Substitutions in a minibinder against a DUF3598 protein

The target was a DUF3598 domain-containing protein from Actinomycetes.

Target sequence: MTIAEILQRTSGVWEGTYTVLDAEGELLERFASRQEGLMEGTDWTEKVVYLRDGSEPEVRYYRAVVDGDSVEFVDDEMWGTTLRAGGQAILFTFGWNARPQERIVEMSMADGDYRTRLWQHFENGALSRLTMVEERRLPGAEPERWYTPPAAGETASA

Starting binder sequence: SEAERLADEVLDAAAEALAEVLRERLERASDEEAARLSLSFVILPPDDDAPVVAVFGYARALPDGTIRVHVSLLYKDEDGRPRLRVRIVDYPR

Predicted complex (target, then binder):
């Protein structure tokens, strides 16, 4: 399967737990999450909600243009690339332009209503943290549509 | 379980192999080079439904000379669910 086909199959609403370890394997934090992914045509949109005790929910939005195995983030905050890993798993390598010393490598696999992801956080080439993510699809829930693709025949704005 | 036993065997073998490769490179490195030396790899499956899906490895030397190895395995358990198993192991130099 292409990356686009895998993302299409993993569209939906996911609930899970993030477990963050330092480079020694010691627990730094654990918190609940909700991730909503939607593939429409070539547009992948994502809303992520992090639910930490005693804090307001932290909400993030991401968008990419996806065509087969070609993935392009549509703002200048992120850089990244993807590798296909078997028919079930995706490997992402990405980072933020504001933090050039940091890089994340994400491995993700979904099978039915279960998904597992790992983030390896690198700081200046050294592994600094691991984030383990275990998720389950929430049946019957629909992802939020927060982006409307341009109409057919229009050129998307930069 | 059998899937978890296999996962442990793969992780142990990968960790030992990575530690040995890093140890060999450290023997040839200057002290300055050794302080910055690390290895990483990803082993990706062929395009099929193998129970082992990906192996992720990283190793470096710590300031005291200990070789620290991280290995992670993405696999399918006996029920077909995706699972992640992680090992952090220290080896003597």
């Amino acid at each position: 399967m292409t990356i686009a086909e895998i993302l299409q199959r993993t569209s939906g609403v996911w609930e899970g737990t993030y477990t963050v370890l330092d480079a020694e394997g010691e627990l730094l934090e654990r918190f609940a999450s909700r991730q909503e992914g939607l593939m429409e045509g070539t547009d992948w949109t994502e809303k992520v909600v992090y639910l930490r005790d005693g804090s307001e929910p932290e909400v993030r939005y991401y968008r990419a243009v996806v065509d087969g195995d070609s993935v392009e983030f549509v703002d200048d905050e992120m850089w990244g690339t993807t590798l296909r890993a078997g028919g079930q798993a995706i490997l992402f390598t990405f980072g933020w332009n504001a933090r050039p010393q940091e890089r994340i490598v994400e491995m993700s696999m979904a099978d039915g209503d279960y998904r597992t992801r790992l983030w390896q956080h690198f700081e200046n080439g050294a592994l600094s943290r691991l984030t383990m993510v275990e998720e389950r699809r929430l049946p019957g829930a629909e992802p939020e549509r927060w982006y409307t693709p341009p109409a057919a025949g229009e050129t998307a704005s930069a | 379980s059998e899937a978890e036993r296999l996962a442990d065997e793969v992780l142990d073998a990968a960790a030992e192999a990575l530690a040995e490769v890093l140890r060999e490179r450290l023997e040839r490195a200057s002290d300055e080079e050794a302080a910055r030396l690390s290895l990483s790899f990803v082993i990706l499956p062929p395009d099929d439904d193998a129970p082992v899906v990906a192996v992720f490895g990283y190793a470096r030397a710590l300031p005291d000379g200990t070789i620290r190895v991280h290995v992670s395995l993405l696999y399918k358990d006996e029920d077909g669910r995706p699972r992640l198993r992680v090992r952090i192991v220290d080896y003597p130099r």

Every structure and outcome here came from computation, with nothing measured at the bench.

S72A, in the binder's third strand, scored below the starting design. Serine and alanine both only grazed the target's Leu118, although binder Phe56 also lost its packing against target Val105. The local contacts did not explain the loss, and the start remained the current lead.

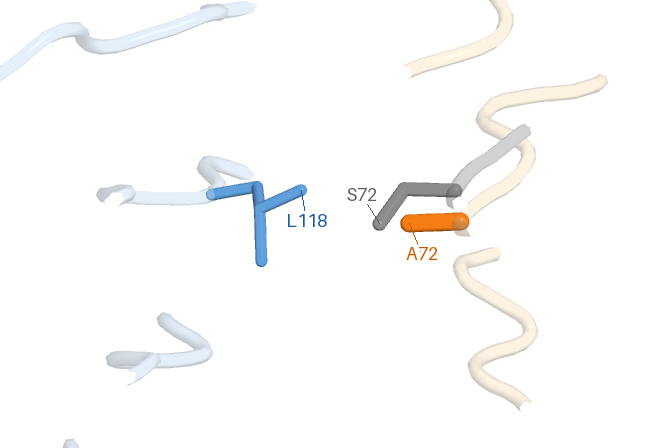
S72A beside target Leu118, with the old side chain in gray, the new one in orange and the target in blue. Dashes in these pictures mark polar contacts in a single prediction; the text counts only contacts that most of the models share.

Y58T, in the second strand, scored about level with the current lead and was not kept. Tyrosine had rested against the target's Phe122 and Leu127 and hydrogen-bonded to the Leu127 backbone. Threonine retained only the Leu127 packing, but binder Arg60 now met target Ala126, which may have compensated.

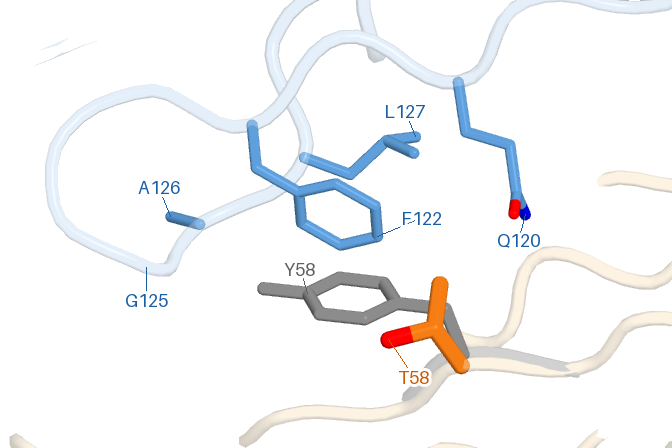
Y58T with target Gln120, Phe122, Ala126 and Leu127.

R81E, in the fourth strand, gave a large predicted loss. Arginine had lain against the target's Tyr114 and hydrogen-bonded to it, whereas the glutamate variant could not be placed reliably. A shorter, negative side chain probably made a poor partner for that ring, particularly with the target's acidic Asp111 in the same region.

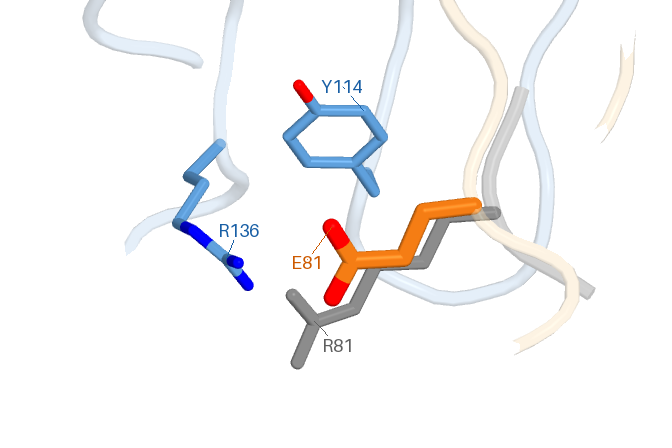
R81E with target Tyr114 and Arg136.

P45S, in the loop after the first strand, was a predicted gain and became the current lead. Both residues merely brushed the target's Gly86, and binder Phe56 lost contact with target Val105, so no added contact accounted for the gain. Replacing proline frees the backbone and restores an amide hydrogen, which may have suited this loop.

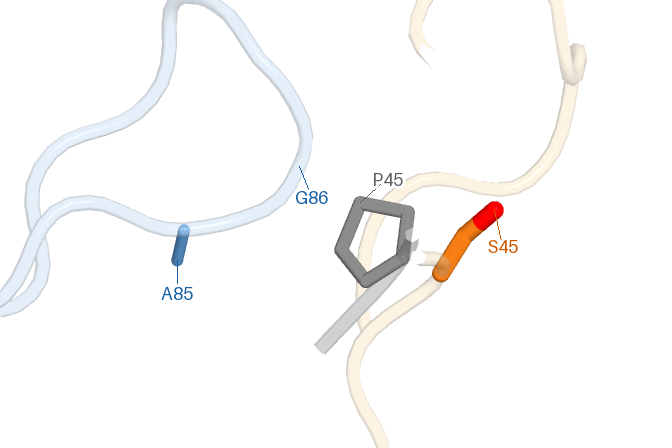
P45S near target Ala85 and Gly86.

In the third strand, R68T was expected to hurt. Arginine had packed against the target's Glu24 and formed a salt bridge with it, while the short, neutral threonine made no lasting contact. The hydrogen bond from binder Asp48 to the backbone of target Gly87 also disappeared.

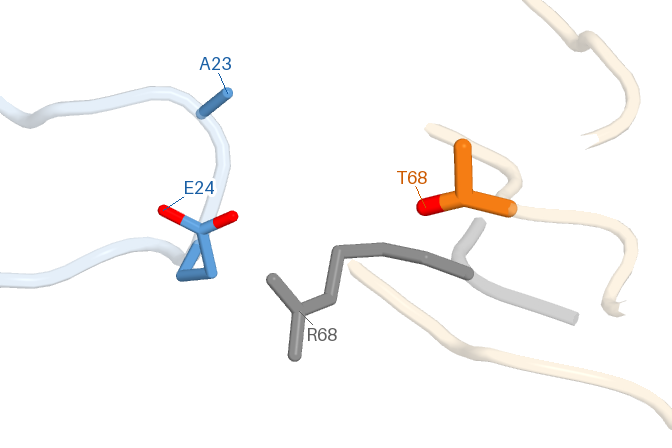
R68T with target Ala23 and Glu24.

R68P, at the same position, made no appreciable predicted difference and was set aside. It gave up the same salt bridge and Asp48 hydrogen bond, so those losses alone could not explain the threonine result. Rearranged packing may have offset them here: binder Val42 reached target Leu91, and binder Leu44 moved from target Ala85 to Arg84 and Gly86.

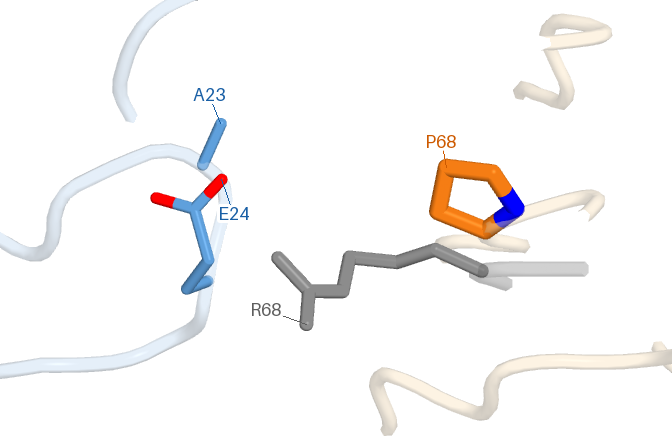
R68P beside target Ala23 and Glu24.

L84Y, in the fourth strand, scored far above the current lead and was carried forward alongside P45S. Tyrosine preserved leucine's contacts with the target's Thr116, Leu118 and Met132 and extended to Glu134. A large ring with a polar tip plausibly suited this largely hydrophobic patch with its acidic edge. Elsewhere, binder Val42 and Leu44 gained packing on target Leu91, and Leu44 also reached target Leu83, while binder Phe56 lost touch with target Leu91 and Leu118.

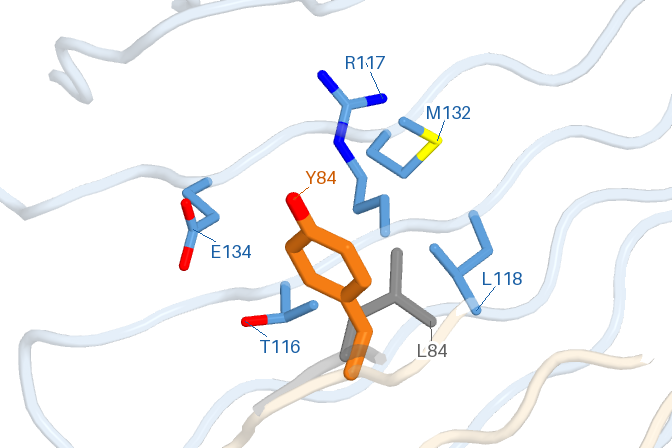
L84Y among target Thr116, Leu118, Met132 and Glu134.

P82D, also in the fourth strand, was expected to hurt badly. Proline had nestled against the target's Met109, Ala110, Tyr114 and Arg115, with its backbone hydrogen-bonded to Thr116. With aspartate, no dependable arrangement of the complex emerged. The likely problem was putting a charge where a compact, nonpolar ring had fitted.

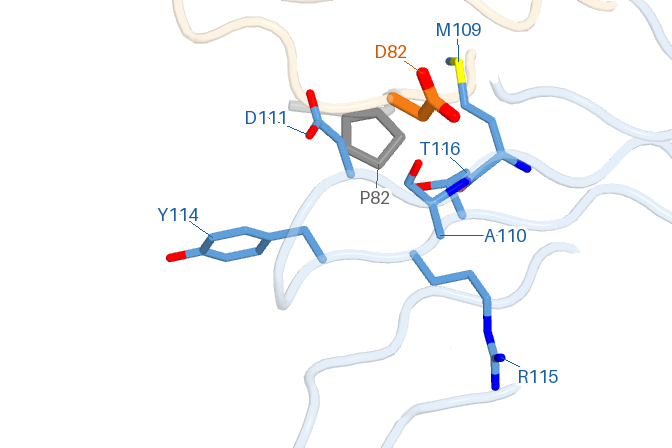
P82D overlaid on the earlier design's pose, with target Met109, Ala110, Asp111, Tyr114, Arg115 and Thr116.

R68V scored far below the current lead. In that lead, Arg68 only skimmed the target's Ala23 and Glu24, and valine held no stable contact, so the local change hardly explained so large a drop. The cost may have arisen farther away, where binder Leu44 lost target Leu83 and Leu91, and binder Ser45 lost a backbone hydrogen bond with target Gly86.

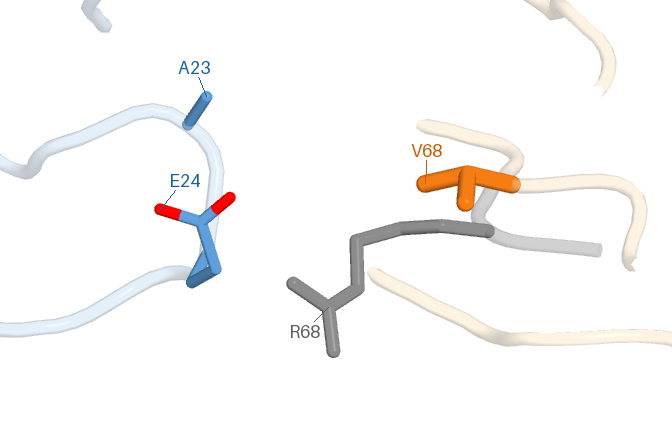
R68V near target Ala23 and Glu24.

F56A, in the second strand, brought a predicted gain and joined P45S and L84Y in the current lead. Phenylalanine had touched the target's Met107, Gln120, Phe122 and Leu127. Alanine packed only against Met107, but its backbone hydrogen-bonded to Gln120. Binder Ala54 also gained target Met107 and binder Ile88 gained target Leu130, although binder His70 stopped packing against target Ala23. Removing the bulky ring may have let the two sheets settle closer together.

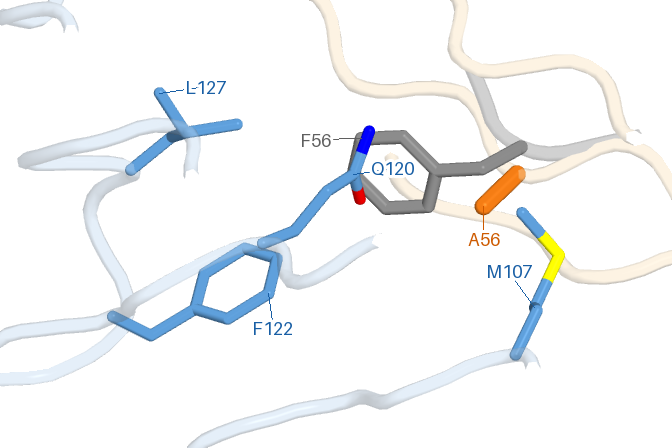
F56A with target Met107, Gln120, Phe122 and Leu127.

With Y84R came a large predicted loss. Arginine still contacted the target's Leu118, Met132 and Glu134, and both it and binder Arg83 formed salt bridges with Glu134. However, binder positions 84 and 74 both lost target Thr116, while binder Leu44 and Ala54 lost target Leu91 and Met107, respectively. Charge pairing apparently could not replace the broad packing of a ring.

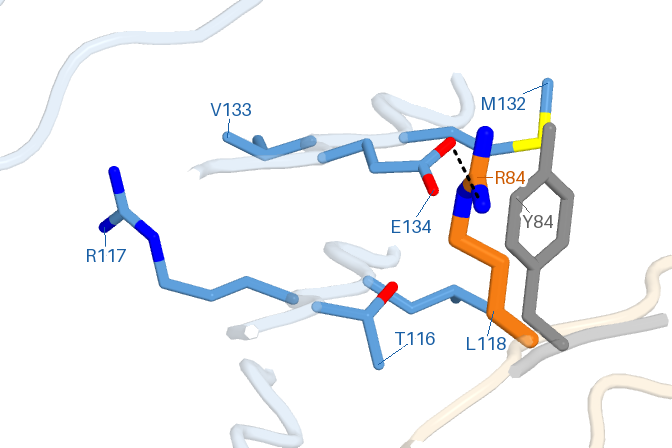
Y84R among target Thr116, Leu118, Met132 and Glu134.

V53A, in the second strand, scored far below the current lead. Valine had packed against the target's Met109, which alanine scarcely reached. Binder Asp48 also lost its hydrogen bond to target Gly87, and binder Arg68 lost the salt bridge to target Glu24 present in this lead. Valine's two extra methyl groups probably filled space that helped seat the binder.

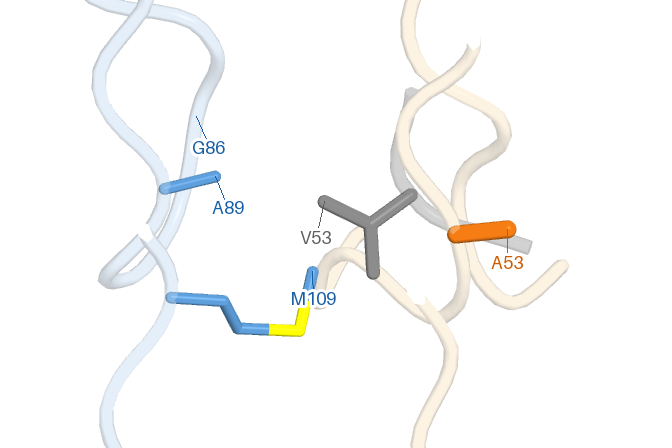
V53A with target Gly86, Ala89 and Met109.

Back in the loop, S45F was expected neither to help nor to hurt, so serine stayed. Both residues made the same backbone-to-backbone hydrogen bond with the target's Gly86. That fitted the idea that the main chain mattered most here, and that the earlier gain came from removing proline.

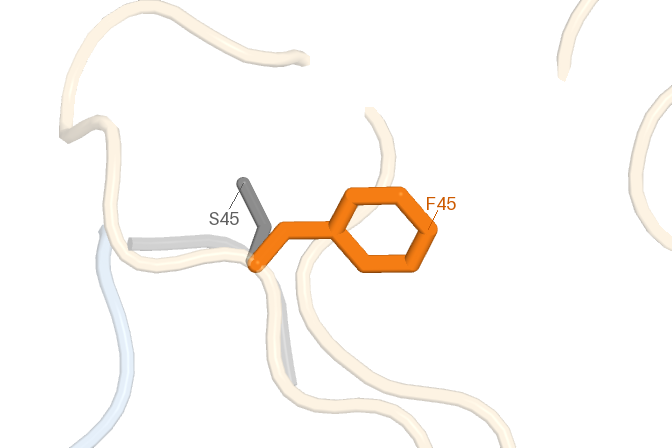
S45F, with no target residue near enough to be drawn.

S72V, in the third strand, scored about the same as the current lead and was not adopted. Serine had only lightly touched the target's Met107, Leu118, Gln120 and Leu130. Valine packed against all of these except Leu118, while binder Leu74 lost target Ser108. The extra local packing brought no evident net benefit.

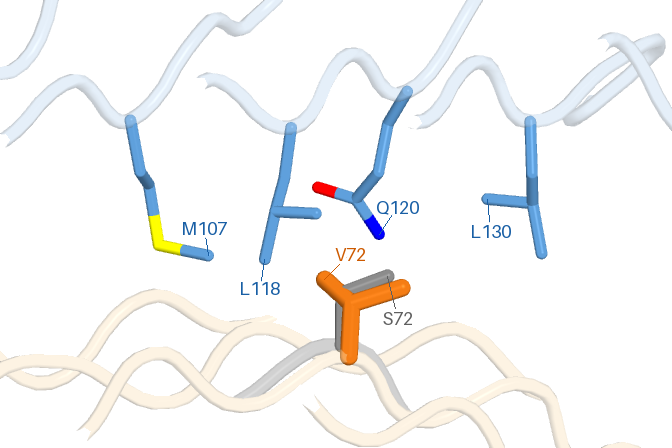
S72V among target Met107, Leu118, Gln120 and Leu130.

The loop substitution P46Q was predicted to be neutral, leaving the current lead unchanged. Proline had made glancing contact with the target's Gly86, whereas glutamine hydrogen-bonded to the backbone of target Arg84. Such a bond may only have repaid the cost of displacing water and ordering a flexible side chain.

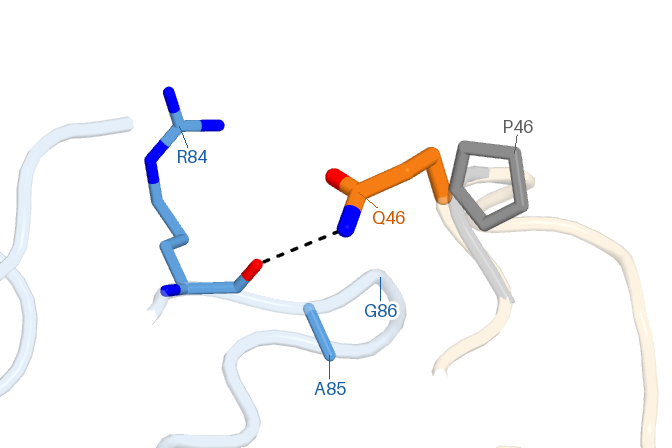
P46Q near target Arg84, Ala85 and Gly86.

The best design overall combined P45S, F56A and L84Y. It scored far above the start and had a confidently predicted interface.

Final binder sequence: SEAERLADEVLDAAAEALAEVLRERLERASDEEAARLSLSFVILSPDDDAPVVAVAGYARALPDGTIRVHVSLLYKDEDGRPRYRVRIVDYPR

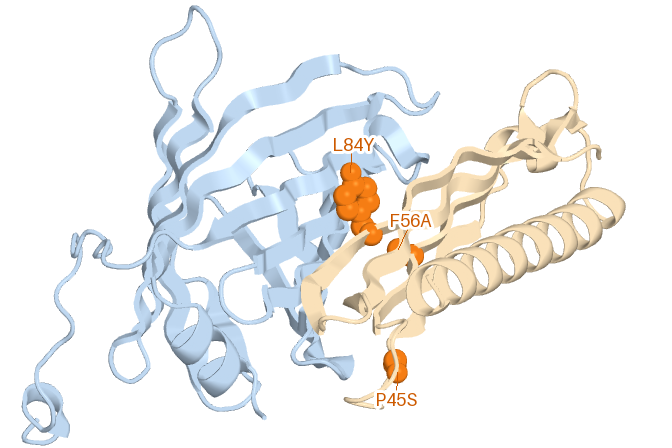
The whole final complex, with the target in pale blue, the binder in pale orange and the side chains that differ from the start as orange spheres.

For this target, the predictions favored a binder sheet fitted closely to the hydrophobic face of the target's strands. The clearest supports were an aromatic Tyr84 spanning target Thr116, Leu118, Met132 and Glu134, a branched Val53 against target Met109, a compact Pro82 beside target Met109 and Tyr114, and a long, positive Arg81 along target Tyr114. They also favored a small residue at binder position 56, facing target Met107 and Gln120, and a residue other than proline at 45, free to bond with the backbone of target Gly86.

Binder positions 46 and 58 tolerated the substitutions tried, while 72 accepted serine or valine but fared worse with alanine. At 68, arginine and proline were preferred to the beta-branched threonine and valine, for reasons the contacts left unclear. The predictions argued most strongly against acidic residues at 81 or 82, shrinking Val53, valine at 68, and trading the ring at 84 for a salt bridge.